# Reshaping a minibinder against an Mrr-like domain

The starting design is a 92-residue minibinder that rests its second and fourth helices on its target, a restriction system protein from Rhodocyclales containing an Mrr-like N-terminal domain. All structures and binding effects here are computed, not measured.

Target: MHPIFDADALLLLALVPASKRRPATLEEIVIALASVRPELPGAARLRDAFARLSAHGLLLAQDGGYTLSTGAQALLAKVPKKGDAGERVFSLKQALTDFDSPADQPKIELSAAEVGEAVKVWQASLPPPTKSEKFTARTGIKKGPAAARSGSFKPPRKRDFE

Starting binder: LNYFFRYYYPYVRRLDPEEFLDLMTNAMFQFLRYIRRSRPSRRRARREARRFFREAREVFRQYRRRNGVSAAIERRFRRNIAYAKRALERLL

Predicted structure:
């Protein structure tokens, strides 16, 4: 059994609105991820989630974008449509843990550059910070020792996807 | 003694807080699966749950002592415990 990460559930939840009319671009997915939970997964975790979900046939590449398989839609139907985002993430991770499908489908392997560009597009779509928000963001920069990989999504203006 | 934590405890010290939370949550899913499969009496299930969640909090406390955690990480852990308890009650 593979561990299931928050990024796996967040990605599936983001794809629901983002791919509703047509397969979503990576940029549209990042915007939708931020709407689900403001703390985006680190770039490495997002890339791993794409590879994991596609290998299990839950995330599909289609028409230059990404969409949910029928199997992913069935899993999402088990999640309460109402309730806080945290509980929806928890419930979907539980469903993913019980999902009994082999990881034998082609993996979608995003490059660091692709993910970095999509995050920059999302950052450019944000409203300009106010004086209060600028002060808070500056003083909130983390200085402690962090695992290099999981710290890739520090405040968005710093280390973008090298 | 709870086998849900045996495979994870030697690695816990080295995990960043996000990895640590993911691992703890996966242990909760394993416990819920165990209860669903074994279908113990309600009384036994509650006894085992008390032991499981006590051990989960102890593992979290040890991690926090050694690595420190933000208030946000601690809140997410407590909420996940609450979600797991609700999921357990739906099984009973």
């Amino acid at each position: 059994m593979h561990p299931i990460f928050d990024a796996d559930a967040l990605l599936l939840l983001a794809l629901v609105p983002a791919s509703k009319r047509r397969p979503a671009t990576l940029e549209e997915i990042v915007i939708a991820l931020a709407s689900v939970r403001p703390e985006l997964p680190g770039a490495a975790r997002l890339r791993d989630a794409f590879a994991r979900l596609s290998a299990h046939g839950l995330l599909l590449a289609q028409d230059g974008g990404y969409t949910l398989s029928t199997g992913a839609q069935a899993l999402l139907a088990k999640v309460p449509k109402k309730g806080d985002a945290g509980e929806r993430v928890f419930s979907l991770k539980q469903a993913l843990t019980d999902f009994d499908s082999p990881a034998d489908q082609p993996k979608i392997e995003l490059s660091a550059a692709e993910v970095g560009e999509a995050v920059k597009v999302w950052q450019a779509s944000l409203p300009p910070p106010t004086k209060s928000e600028k002060f808070t963001a500056r003083t909130g920069i983390k200085k402690g020792p962090a695992a290099a990989r999981s710290g890739s999504f520090k405040p968005p203006r710093k280390r973008d996807f090298e | 003694l709870n086998y849900f934590f045996r495979y994870y405890y030697p690695y816990v010290r080295r995990l960043d807080p996000e990895e640590f939370l993911d691992l703890m949550t996966n242990a909760m899913f394993q416990f819920l699966r165990y209860i669903r499969r074994s279908r113990p009496s309600r009384r036994r299930a509650r006894r085992e749950a008390r032991r499981f969640f006590r051990e989960a909090r102890e593992v979290f406390r040890q991690y926090r002592r050694r690595n420190g955690v933000s208030a946000a990480i601690e809140r997410r852990f407590r909420r996940n415990i609450a979600y797991a308890k609700r999921a357990l009650e739906r099984l009973l």

Binder Thr25, Phe29, Asn80, Tyr83 and Ala84 gather around Phe90, on a target helix. Salt bridges flank this patch, reaching target Asp6, Arg45, Glu87, Lys93 and Asp98. Each mutant alters the current lead, initially the starting binder.

## The two contact helices

Problem: Is Phe29→Asp/Arg76→Asn tolerated without loss of predicted affinity?

Solution: No, much is lost, and no reliable pose emerges. Phe29 lay against target Phe90, Lys93, Gln94 and Thr97, while Arg76 paired with target Asp6. Burying a carboxylate could be costly, but neither mutation is tested alone here.

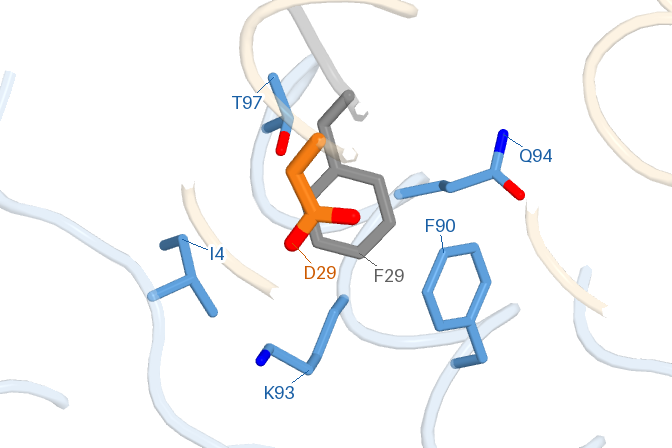
Phe29→Asp near target Phe90, Lys93, Gln94 and Thr97, with the old side chain gray, the new one orange and target residues blue. These views use one predicted model apiece and draw its polar contacts as dashes; the discussion ignores those that don't recur across predictions.

Problem: How should Asn26→Trp rank against the current lead in predicted binding?

Solution: About level. Asparagine grazes target Thr97, and the much larger indole still only brushes target Ile4 and Thr97.

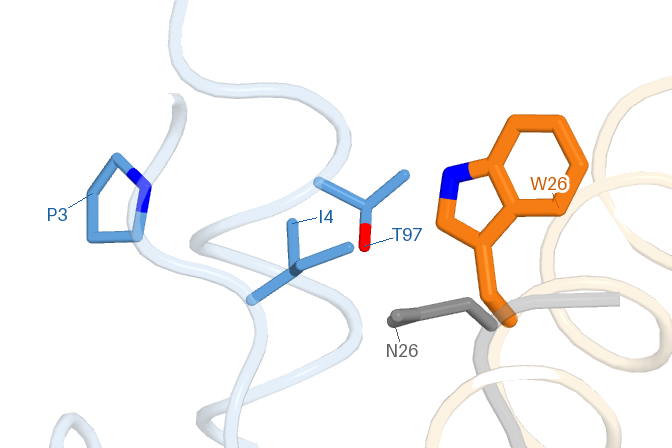
Asn26→Trp beside target Pro3, Ile4 and Thr97.

Problem: In what direction, if any, would Arg76→Tyr move predicted binding?

Solution: Upward, making this the current lead. Tyrosine gives up the salt bridge to target Asp6 and only skims it, but may relieve repulsion from target Arg37. The binder shifts, bringing its Met28, Tyr83 and Arg90 against target Phe90, Asp84 and Glu87, respectively.

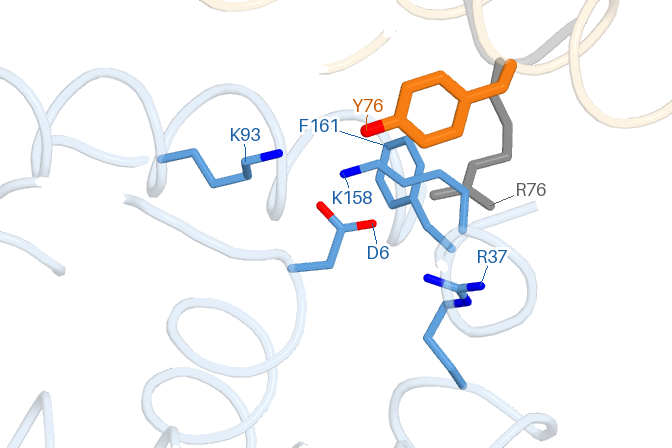
Arg76→Tyr with target Asp6, Arg37 and Lys93.

Problem: Can Leu21→Phe/Arg79→Phe out-bind the current lead in the model?

Solution: No, it falls far short. Neither position touches the target consistently, before or after, so the effect is probably indirect. The pose moves, undoing binder Met28's packing on target Phe90 and binder Tyr83's on target Asp84.

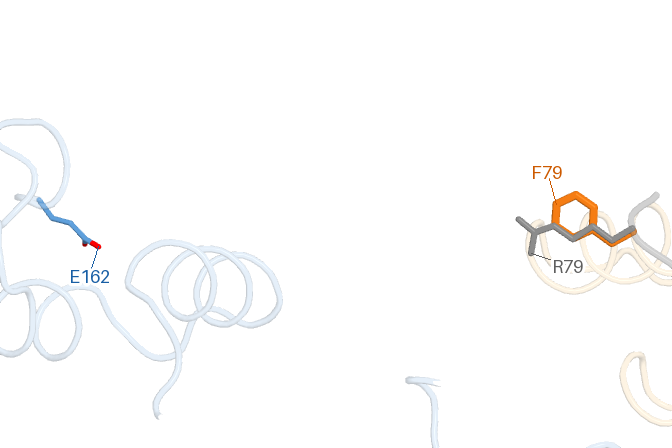
Arg79→Phe near target Glu162.

Problem: What is the predicted binding outcome of Tyr76→Asn?

Solution: Impaired binding. Asparagine loses tyrosine's light touch on target Asp6 and Lys93, and the same Met28 and Tyr83 packing disappears. Removing the positive charge seems insufficient; the ring may help seat the binder.

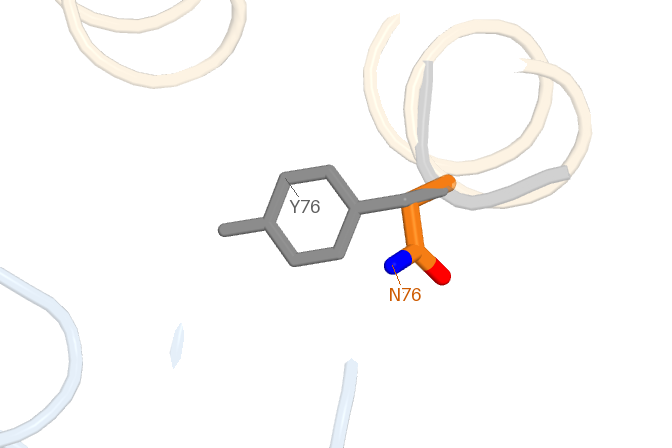
Tyr76→Asn, with the old binder overlaid on the new pose.

Problem: In the model, does Tyr83→Leu tighten or loosen the complex?

Solution: It loosens it greatly. Leucine keeps target Glu87 and Phe90 but loses tyrosine's hydrogen bond to target Asp84 and its packing there and on Gly86. The shifted binder gains contacts with target Phe5 and Arg45 but drops salt bridges to Glu87 and Asp98.

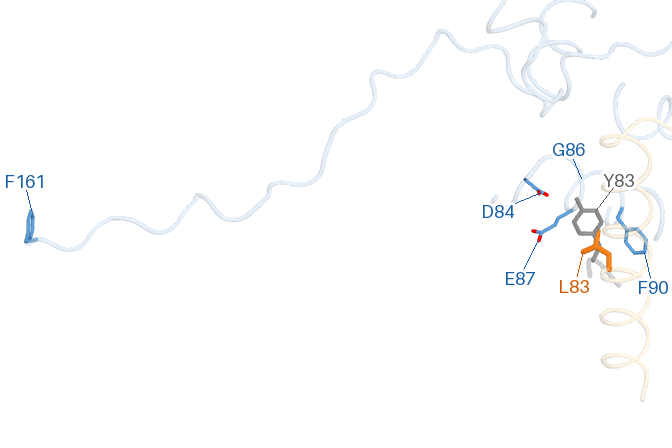
Tyr83→Leu with target Asp84, Gly86, Glu87 and Phe90.

## Around target Phe90 and Gln94

Problem: Does predicted affinity survive Tyr7→Glu/Phe29→His?

Solution: Yes, it even improves, and both mutations enter the current lead. Histidine retains phenylalanine's packing on target Phe90, Lys93 and Gln94, reaches Thr97 and hydrogen-bonds to Gln94. A polar ring plausibly suits this partly polar surface. Position 7 has no lasting target contact either way, though its contribution cannot be excluded.

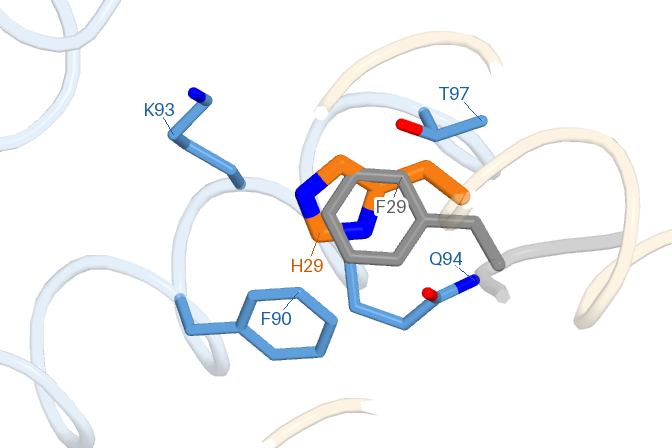
Phe29→His against target Phe90, Lys93, Gln94 and Thr97.

Problem: Where should Ala84→Glu rank in predicted binding?

Solution: Far below the current lead, with no dependable pose. Alanine sits against target Phe90, where a longer, charged side chain probably finds neither room nor enough water.

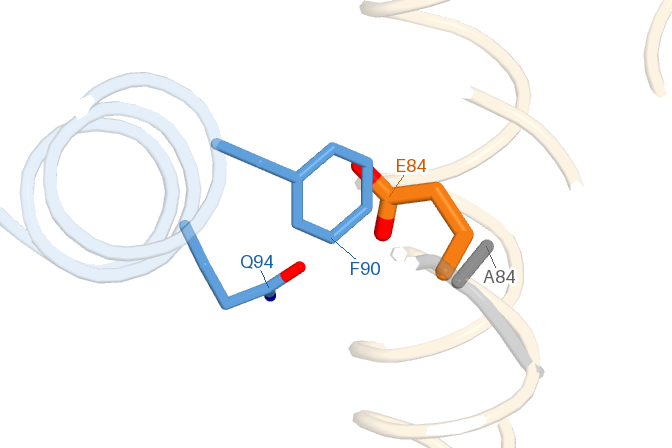
Ala84→Glu, overlaid on the earlier pose, near target Phe90 and Gln94.

Problem: Which way would Arg33→His/Arg75→Trp move predicted binding?

Solution: It stays about put. Histidine replaces arginine's glancing contacts with a hydrogen bond to target Asp98, while position 75 stays unengaged. Binder Thr25 gains packing on target Phe90 but loses its bond to Lys93, and binder Met28 leaves Phe90, so the changes may cancel.

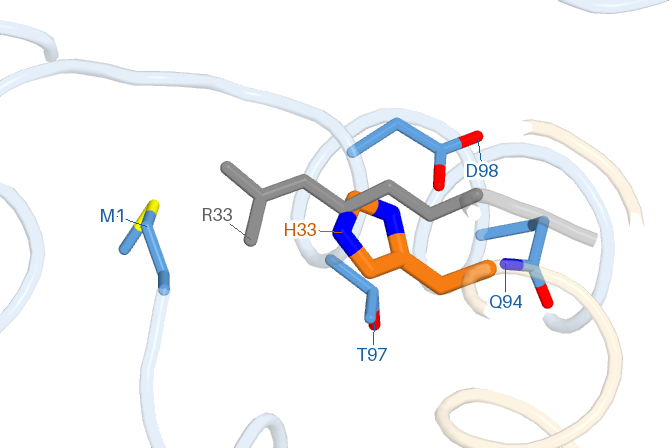
Arg33→His near target Gln94, Thr97 and Asp98.

Problem: Is Leu32→His expected to out-bind the current lead?

Solution: No, it falls short. Leucine touches target Phe90 and Gln94, whereas histidine keeps only Gln94, and binder His29 loses its hydrogen bond there. This spot appears to prefer a nonpolar side chain.

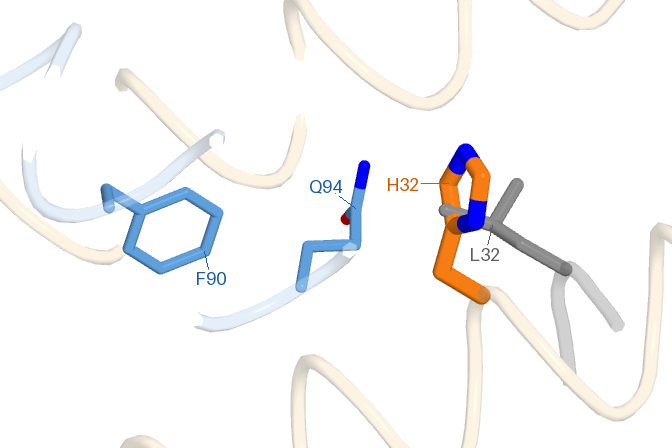
Leu32→His beside target Phe90 and Gln94.

Problem: How does Arg79→Gln/Tyr83→Leu fare in predicted binding?

Solution: Binding improves, and this becomes the current lead. Leucine again keeps target Glu87 and Phe90 while surrendering the hydrogen bond to Asp84, but glutamine now supplies one, which Arg79 did not. That handover may explain the contrast with Tyr83→Leu alone, although the lead has also acquired Glu7 and His29 since then.

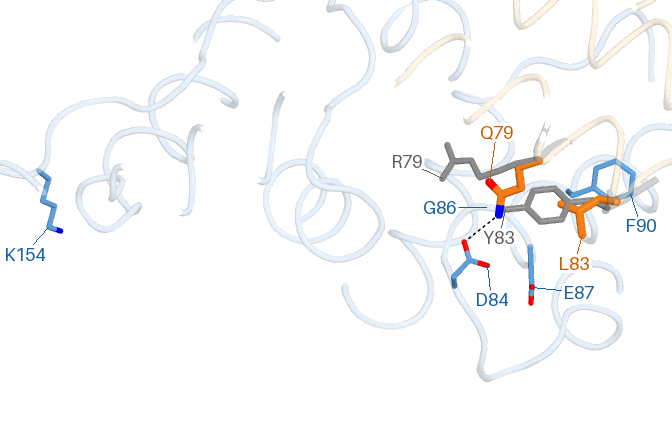
Arg79→Gln/Tyr83→Leu with target Asp84, Gly86, Glu87 and Phe90.

## The target's N-terminus and Arg45

Problem: Does Glu19→Trp tighten or loosen the modelled complex?

Solution: Neither, appreciably. Glutamate hardly reaches target Arg45, while tryptophan leans on both Phe5 and Arg45. Binder Tyr76 stops packing on target Asp6, perhaps offsetting the gain.

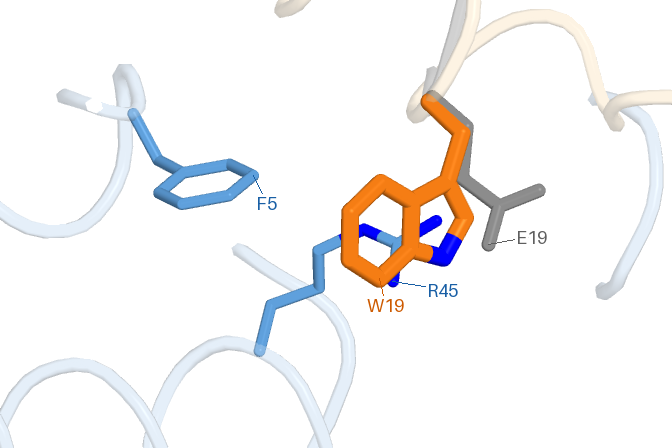
Glu19→Trp near target Phe5 and Arg45, with the old binder overlaid on the new pose.

Problem: Is Tyr3→Arg/Gln30→Tyr tolerated without loss of predicted affinity?

Solution: No, affinity drops. Position 3 makes no regular target contact either way, and position 30 trades a faint touch on target Thr97 for one on Met1. Binder Arg37 even gains a salt bridge to target Asp98, so the contacts leave the decline unexplained.

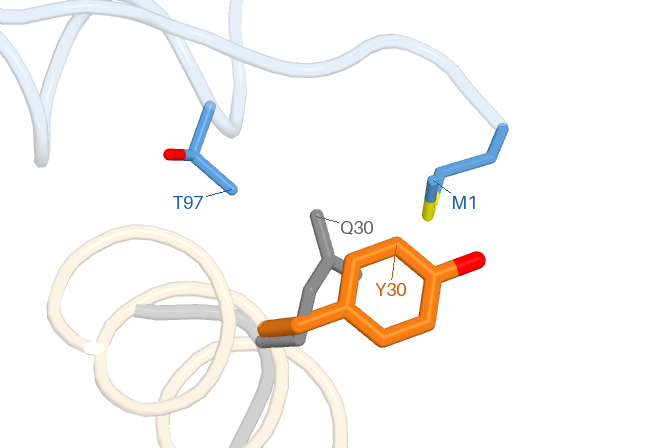
Gln30→Tyr near target Met1 and Thr97.

Problem: How should Asp16→His rank in predicted binding?

Solution: Roughly level with the current lead. This loop residue loses its salt bridge to target Arg45, which may matter little because binder Glu18 also pairs with that arginine.

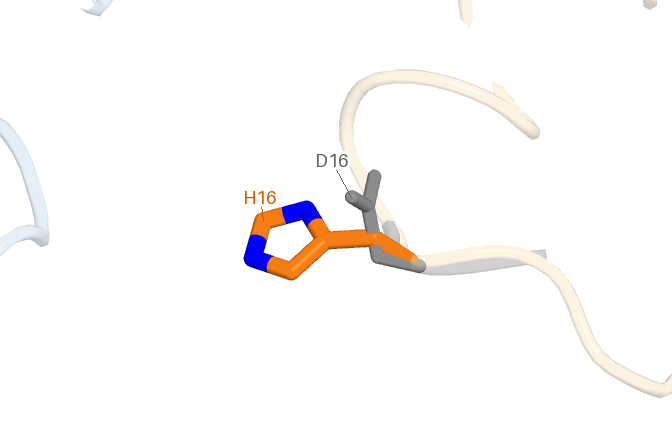
Asp16→His, with the old binder overlaid on the new pose.

Problem: In what direction would Glu19→Met move predicted binding?

Solution: It hardly moves. Methionine exchanges glutamate's marginal contact with target Arg45 for packing on Phe5, and binder Asp22 gains a salt bridge to target Lys93. As with tryptophan, added hydrophobic contact here brings no evident reward.

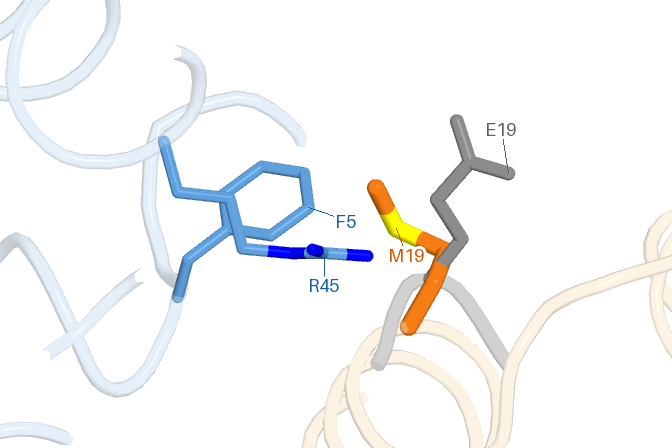
Glu19→Met beside target Phe5 and Arg45.

Problem: Can Glu18→Leu/Asp22→Ser out-bind the current lead in the model?

Solution: No, it falls far short. Serine preserves aspartate's contacts with target Phe5 and the Asp6 backbone, and removes a like-charge encounter. However, leucine abandons Glu18's packing and salt bridge with target Arg45, binder Asp16 loses its bridge too, and binder Tyr76 leaves target Asp6. Losing both bridges is a plausible cause, though the two mutations are not separated.

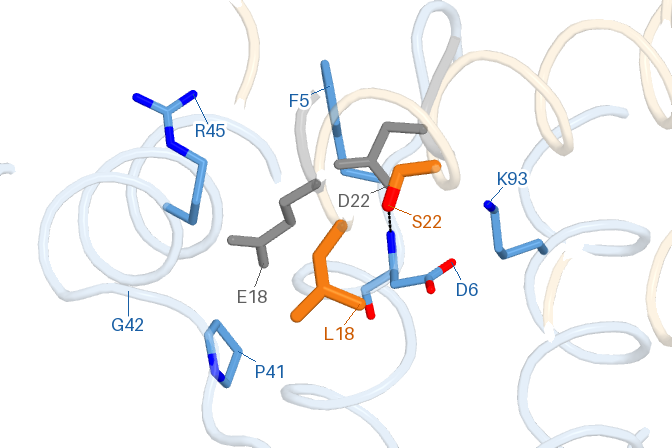
Glu18→Leu/Asp22→Ser with target Phe5, Asp6, Arg45 and Lys93.

## What the target wants

The best design carries Tyr7→Glu/Phe29→His/Arg76→Tyr/Arg79→Gln/Tyr83→Leu. It has a confidently modelled interface and is predicted to bind far better than the start.

Final binder: LNYFFREYYPYVRRLDPEEFLDLMTNAMHQFLRYIRRSRPSRRRARREARRFFREAREVFRQYRRRNGVSAAIERYFRQNIALAKRALERLL

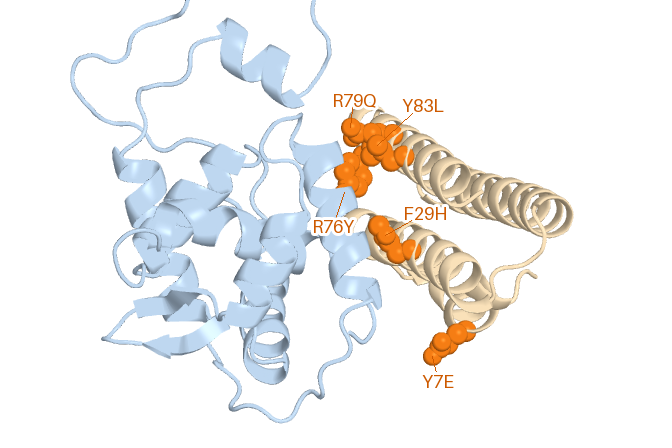
The final complex, with the target pale blue, the binder pale orange and side chains that differ from the start as orange spheres.

The predictions favor covering target Phe90 with a ring at binder position 29, nonpolar residues at 32 and 83, and a small one at 84. They favor tyrosine at 76, which ends up hydrogen-bonded to target Asp6, and a hydrogen-bond donor for target Asp84, from either Tyr83 or Gln79. At the edges, the best design keeps acidic residues at 16 and 18 facing target Arg45, and arginines at 33, 36 and 37 facing target Asp98 and Asp100.

The predictions argue against crowding target Phe90 with charged side chains, making binder position 32 polar, or leaving target Asp84 or Arg45 without a partner. Extra bulk at binder positions 19 and 26 offers little.